Client: The target is a winged helix-turn-helix domain-containing protein from Sphingomonas.

Target sequence: MSTSDFAPDNDHDDSPAMLRYGDLLMDPTRFKAWRNGRTILLSALQVQLLTLMMARPTHVFSREELEQTLWQGRTLEMANLRTCFRRLRHALNAPGESELICNVRQQGYALSAAESAL

Starting minibinder: QEFDKNGLLFEERIILIMPDGVKVEFRIEARRKKDKGKYRVTLTRTITNKKGKEETFTMTQNNIDPEDLPEIIKPNIADLIDEAFSIIKRLAQ

Predicted complex (target, then binder):
């Protein structure tokens, strides 16, 4: 007889592990992130972007790759993506904090090397 | 009063009707869940082609505390507005 077969009646939510990159911690199910004790509330799109990028922290995501992966529709444009990343950077950074996202000129977007990480 | 029997607290829609007859609707809603006082914010994009066939994309933010709603809704509205204007800009070419 195993007690590990117990399952709660509420099975609607996946409870994915918290995601971590450098000094950023994110809970994608609550749409919250934290840096240096500061709570950051994220939009659904911002969580999708971070989750995708944090799964491949050394990869440079092209605009086409991001558009095909995130928005699955044909109404998105590169200008919208640039604005989306501008807002994401603003949400993630307080004055004096290192940038977590960099624009790799003519290639796309990537997580910055964790220069201030340990 | 903001009381709603369905728990709907907030709804915003942006509707674009293209010159070729295609319709794009962006919708955001915030709805209260009964059992925990938490909220769900739902973003919906619906594209209706010229023949009336619909394609819907939905993103959902669950388990939102009431005090967090304004700071969740604001960036989501901004994202929807920017997407709509990106479409409008493309049409102006």
């Amino acid at each position: 007889m195993s007690t590990s077969d117990f399952a709660p009646d509420n099975d609607h939510d996946d409870s994915p592990a918290m995601l971590r990159y450098g000094d950023l911690l994110m809970d994608p199910t609550r749409f919250k992130a934290w840096r240096n004790g500061r709570t950051i509330l994220l939009s659904a799109l911002q969580v999708q972007l971070l989750t995708l990028m944090m799964a491949r922290p050394t990869h440079v995501f092209s605009r086409e790759e991001l558009e095909q992966t995130l928005w699955q529709g044909r109404t998105l444009e590169m200008a919208n993506l640039r604005t989306c990343f501008r807002r994401l950077r603003h949400a993630l950074n307080a004055p004096g904090e290192s940038e977590l996202i960099c624009n790799v000129r003519q290639q796309g977007y990537a997580l910055s090397a964790a220069e201030s990480a340990l | 009063q903001e009381f709603d029997k369905n728990g709907l607290l907030f709804e915003e829609r942006i509707i674009l009707i293209m010159p070729d007859g295609v319709k794009v609707e962006f919708r955001i809603e915030a709805r209260r869940k009964k059992d925990k006082g938490k909220y769900r914010v739902t973003l919906t994009r619906t594209i209706t082609n010229k023949k009336g066939k619909e394609e819907t994309f939905t993103m959902t933010q669950n388990n939102i505390d009431p005090e967090d709603l304004p700071e969740i809704i604001k960036p989501n509205i901004a994202d929807l507005i920017d997407e709509a204007f990106s479409i409008i800009k493309r049409l102006a070419q």

Consultant: Every structure here is computed, and every binding verdict is drawn from those modelled interfaces rather than measured.

Client: Binder S86, on the first helix, rests against target N80. I only have budget for better binders. Does S86K qualify?

Consultant: It doesn't; predicted binding goes down, with no reliable placement on the target. Lysine may be too long for this spot.

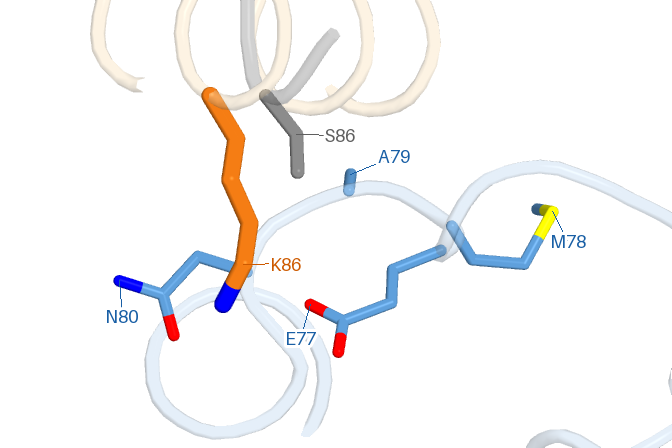
S86K near target E77 and N80, with the old side chain gray, the new one orange and target residues blue. Here and below, any dashes link polar atoms that lie close in one sampled model; some don't hold up in repeat predictions, and the text doesn't count them.

Client: Binder D65, in a loop, has no consistent target contact. Is D65E an upgrade or a downgrade?

Consultant: Neither; a sideways move in predicted binding, with uncertain docking. Keeping the charge probably makes it a mild change.

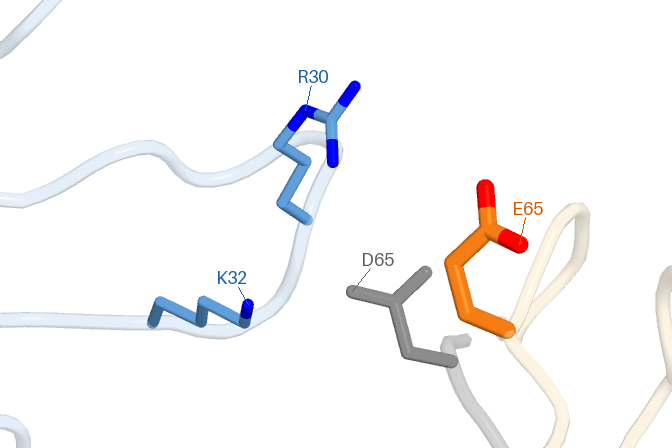
D65E near target R30 and K32.

Client: On the binder helix, I72 grazes target L41 and A78 grazes target R87. Does I72V/A78D damage binding?

Consultant: It does; predicted binding suffers. The complex is unresolved, so I can't say which mutation is responsible.

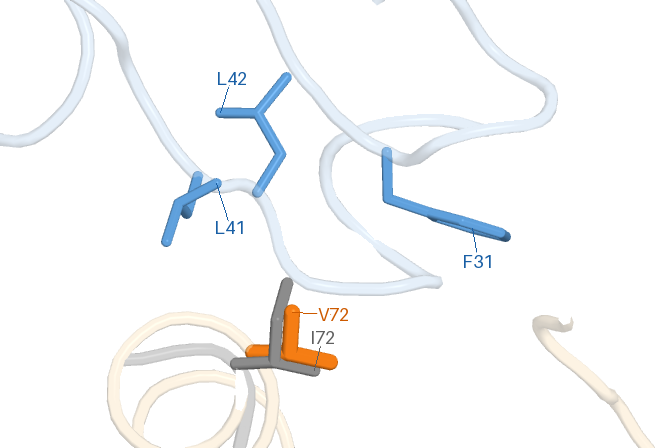
I72V, overlaid on the template's pose, near target F31, L41 and L42.

Client: Binder E71 lies against target L41, and S86 against target N80. Does E71V/S86D disrupt association?

Consultant: Yes, predicted association is disrupted, leaving no dependable pose. Both charged replacements for S86 have lost, though E71V could be responsible here.

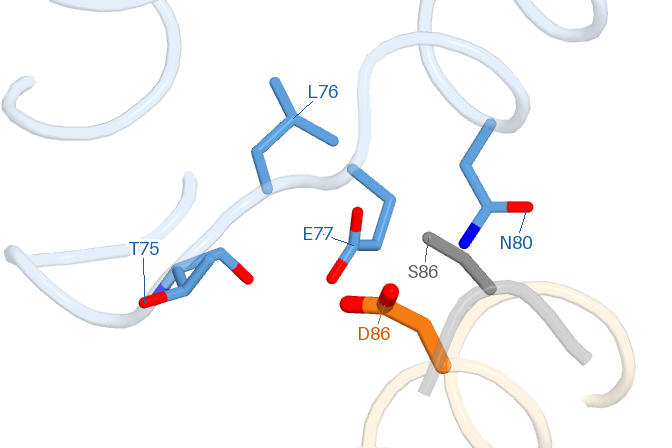
S86D near target E77 and N80.

Client: Binder D82 touches target T83 and salt-bridges target R87; binder R90 pairs with target E77. Is D82N/R90K worth my budget?

Consultant: No; predicted binding is flat, and the geometry uncertain. Lysine keeps the positive charge, and the D82 bridge may be dispensable.

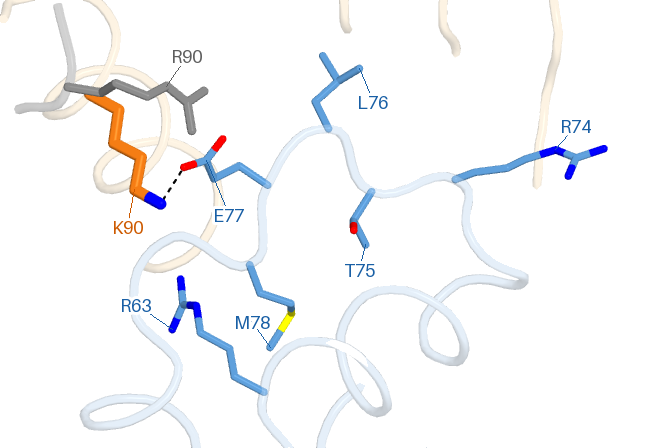
R90K near target R74 and E77.

Client: Binder strand residue M59 contacts target A44 and Q48. Binder D79 hydrogen-bonds to target S43 and touches L45. Is M59L/D79V an upgrade or a downgrade?

Consultant: A predicted downgrade, without a trustworthy pose. Valine cannot make aspartate's side-chain hydrogen bond, which may contribute.

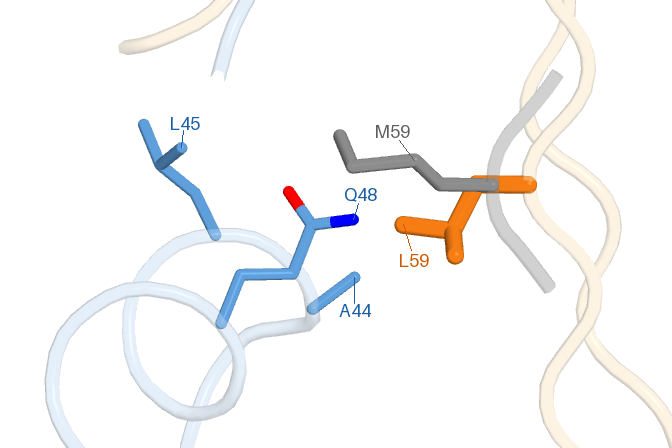
M59L, overlaid on the template's pose, near target A44 and Q48.

Client: Binder D68 brushes target K32 and L41, while R90 bridges to target E77. Assess whether D68F/R90N damages binding.

Consultant: It does; modelled binding suffers and the placement is unclear. Each mutation removes a charge facing an opposite one, a plausible cost.

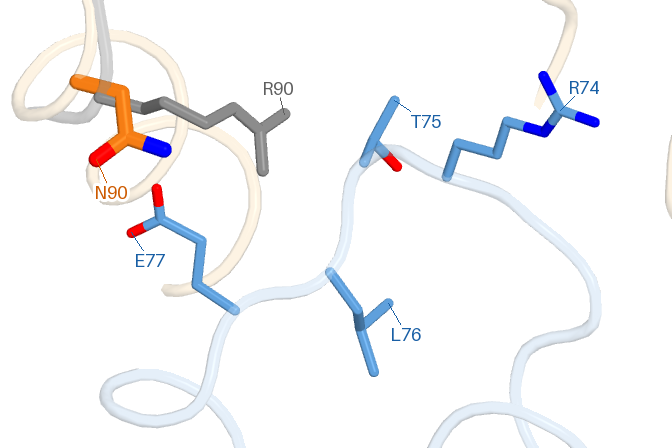
R90N, overlaid on the template's pose, near target R74 and E77.

Client: Binder K74 makes no regular contact. Binder N76 touches target S43 and hydrogen-bonds to the target's A44 backbone. Does K74L/N76A disrupt association?

Consultant: Yes, association is predicted to weaken, with no settled pose. I suspect the missing N76 amide, although it isn't tested alone.

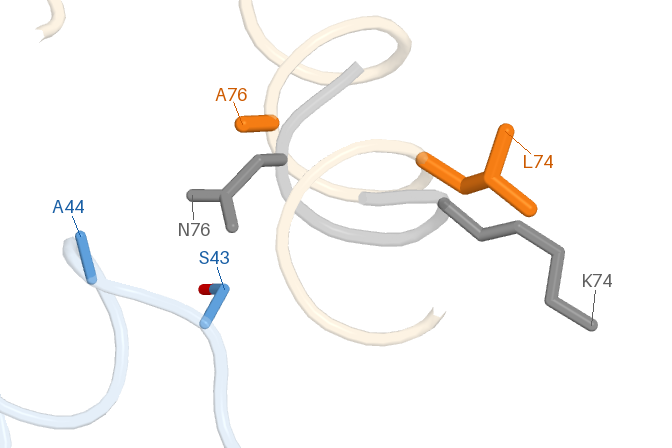
K74L/N76A near target S43 and A44.

Client: Binder D79 bonds to target S43, and D82 to target R87. Does D79G/D82E qualify as an improvement?

Consultant: It doesn't; predicted binding drops and docking is doubtful. Glutamate retains the charge, but glycine removes a hydrogen-bonding side chain and may loosen the helix.

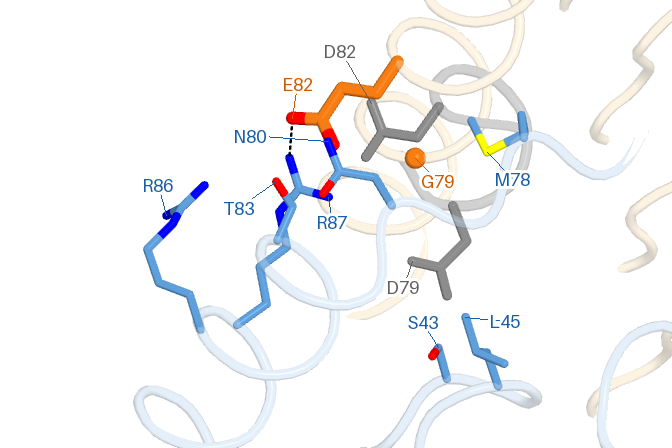
D79G/D82E near target S43, L45 and R87.

Client: Binder I72 only skims target L41, and R90 pairs with target E77. Is I72Q/R90K an upgrade or a downgrade?

Consultant: A predicted upgrade, and the new template. The pose shifts: Q72 hydrogen-bonds to the target's L42 backbone, while K90 has no stable partner. Binder M59 leaves target Q48, and binder K38 nears the like-charged target R30. Glutamine's amide can satisfy exposed backbone as isoleucine cannot, a likely benefit, though the mutations aren't separated.

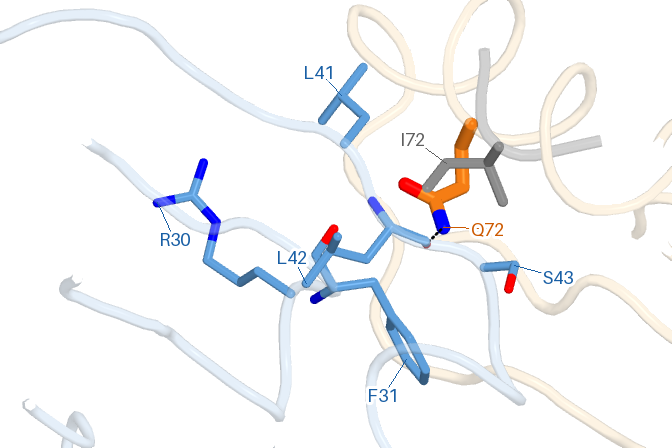
I72Q near target F31, L41 and L42.

Client: Binder strand residue F26 has no lasting target contact, and D65 now brushes target K32. Does F26R/D65S damage binding?

Consultant: It does; predicted binding suffers badly, with no credible pose. Arginine might disturb the binder's fold, and serine removes an acid near a target lysine.

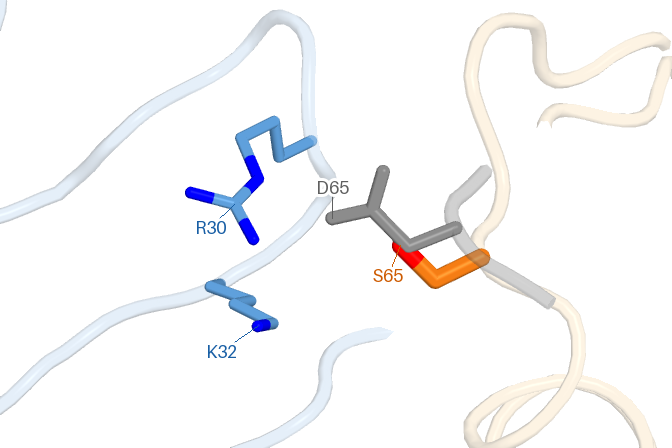
D65S, overlaid on the template's pose, near target R30 and K32.

Client: Binder F57, on a strand, lies against target R74; helical E83 touches target M78 and A79. Does F57N/E83D disrupt association?

Consultant: Yes, modelled association is disrupted and the arrangement uncertain. Both side chains shrink, perhaps falling short of this target loop.

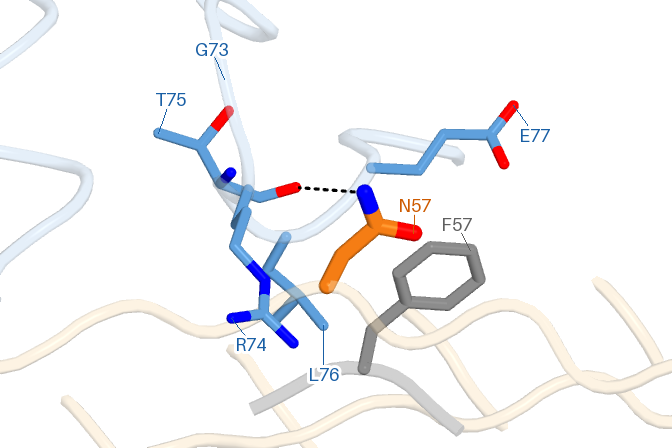
F57N near target R74 and T75.

Client: Binder P75, within the helix, sits against target S43. Does P75N earn a place in my budget?

Consultant: It qualifies; predicted binding goes up, so it joins the template. N75 keeps the S43 contact and hydrogen-bonds to the target's L41 backbone. Binder I64 gains target F31, F57 gains target W71, and D79 salt-bridges target R87. The added amide probably helps, and removing proline may relax the helix.

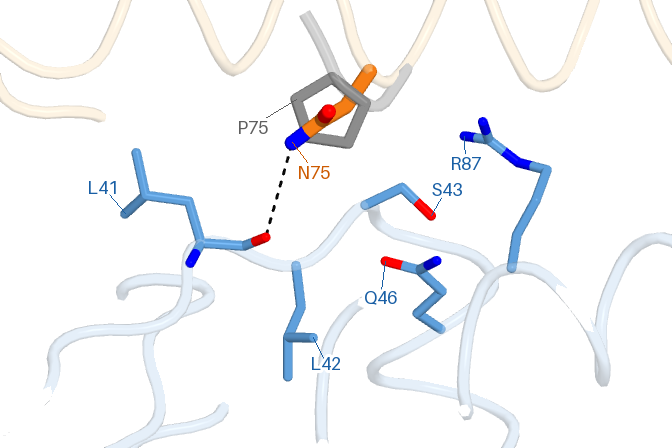
P75N near target L41, L42 and S43.

Client: Binder Q61 touches target F31 and A44 and hydrogen-bonds to the target's L42 backbone. Binder D65 now bridges target R30 and K32. Is Q61E/D65S an upgrade or a downgrade?

Consultant: A large predicted downgrade, with no convincing pose. Glutamate lacks glutamine's hydrogen-bond donor, and serine cannot form salt bridges. Both D65S candidates fall sharply, but each carries another mutation.

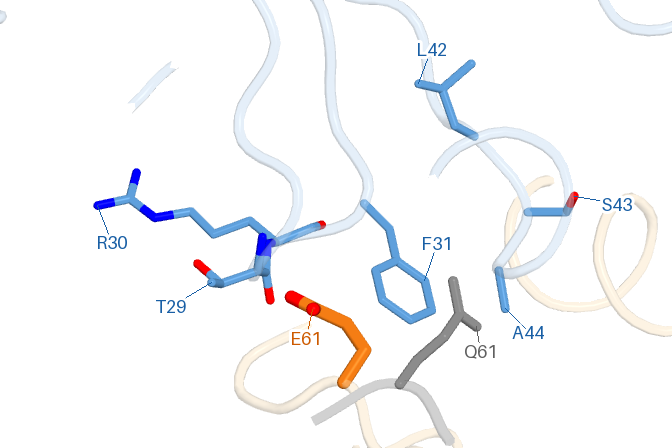
Q61E near target F31, L42 and A44.

Client: On the binder's strands, L43 now lacks a consistent contact, while E55 salt-bridges target R74. Assess whether L43Y/E55Y damages binding.

Consultant: It doesn't; predicted binding improves greatly, making this the template. Neither tyrosine holds a target contact, and the binder gives up contacts with target W71 and T83, so the contacts don't explain the gain. Tyrosines suit strands and might steady the sheet.

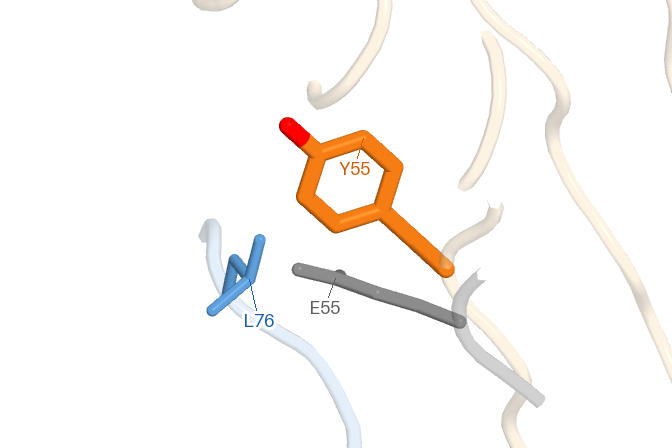
E55Y, with the previous binder overlaid on the new pose, near target L76.

Client: Binder K33, on a strand, and K36, in a loop, have no regular target partners. Does K33R/K36H disrupt association?

Consultant: No, predicted association is essentially unaffected. R33 just reaches target N10 and H36 stays unengaged, so both seem peripheral. The template stands.

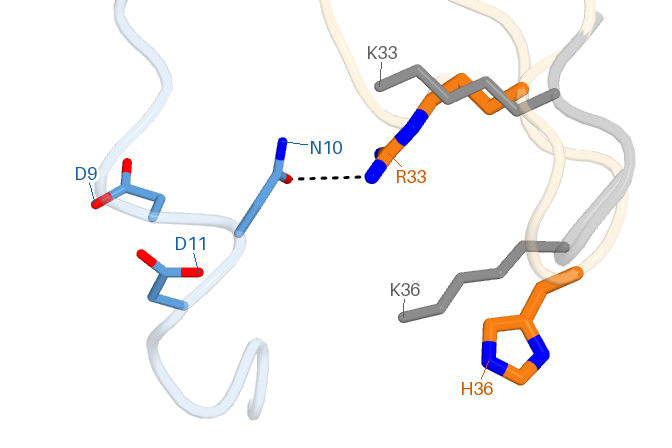
K33R/K36H near target D9, N10 and D11.

Client: Binder K38 is near the positive target R30. Binder D79 engages target S43, L45 and R87. Does K38R/D79S merit the budget?

Consultant: It doesn't; predicted binding goes down. R38 presses against target R30, still like-charged, while S79 merely grazes target L45. Losing D79's hydrogen bond and salt bridge is a likely cost, consistent with the valine and glycine candidates.

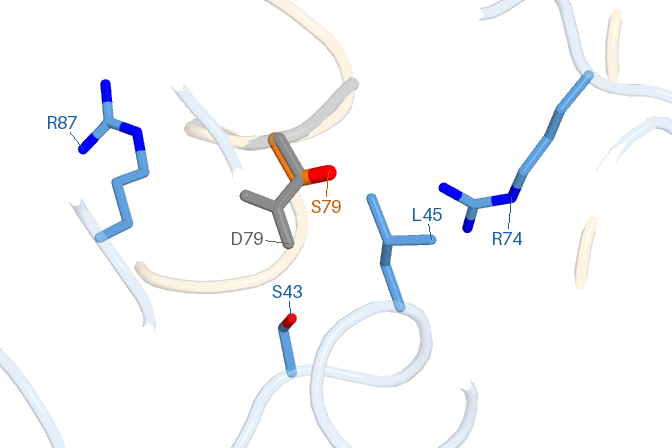
D79S near target S43, L45 and R87.

Client: Binder Q72 hydrogen-bonds to the target backbone at F31 and L42, and N76 does so at A44. Is Q72M/N76S an upgrade or a downgrade?

Consultant: A steep predicted downgrade, leaving the docking unresolved. Methionine can't replace those bonds, and serine is probably too short.

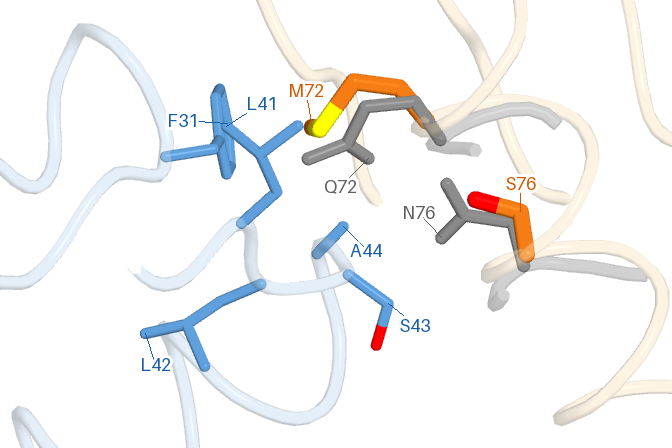
Q72M/N76S near target F31, L42 and A44.

Client: Binder N76 holds target S43 and A44, while A78 lightly touches target R87. Does N76G/A78E damage binding?

Consultant: It does; predicted binding suffers severely. The pose shifts, and E78 salt-bridges target R87, but G76 loses its hold. Binder F57 leaves target R74, and I64 leaves target F31. The new bridge apparently cannot offset those losses.

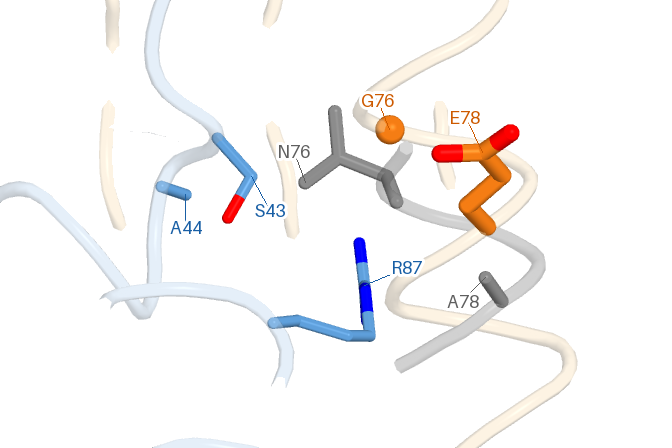
N76G/A78E near target S43, A44 and R87.

Client: Which design is best overall, and what does this target want?

Consultant: The best carries L43Y/E55Y/I72Q/P75N/R90K. It is predicted to bind far better than the start, with a confidently modelled interface.

Final sequence: QEFDKNGLLFEERIILIMPDGVKVEFRIEARRKKDKGKYRVTYTRTITNKKGKEYTFTMTQNNIDPEDLPEQIKNNIADLIDEAFSIIKKLAQ

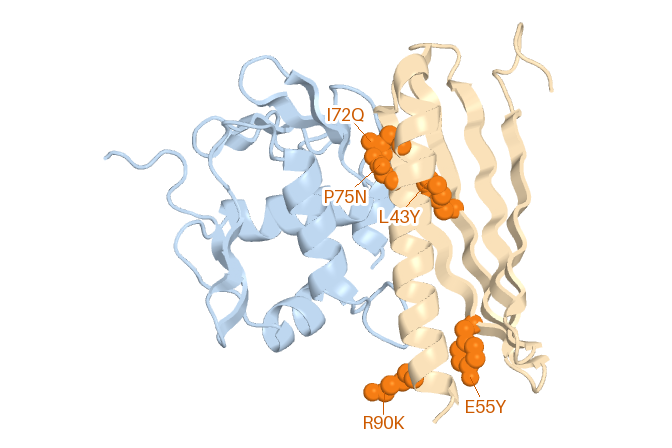
The final complex, with the target pale blue, the binder pale orange and mutated side chains as orange spheres.

Consultant: The predictions favor amides on the binder helix at 72, 75 and 76. Q72 and N76 bond to the target backbone at F31, L42 and A44, while N75 rests on target S43. Only P75N shows its benefit alone.

They also favor acids facing the target's positive residues: binder D65 and D68 toward target R30 and K32, D79 and D82 toward target R87, and E83 toward target R74. Binder K90 meets target E77 in the final model. From the binder's sheet, F57 covers target R74, M59 meets target A44, and Q61 and I64 lie against target F31. The tyrosines at 43 and 55 are favored as a pair, for unclear reasons.

The predictions discourage shrinking N76, removing the acid at 65 or 79, returning to a hydrophobic residue at 72, and adding charge at 78 or 86. Most of those warnings come from paired mutations, so individual blame remains an inference.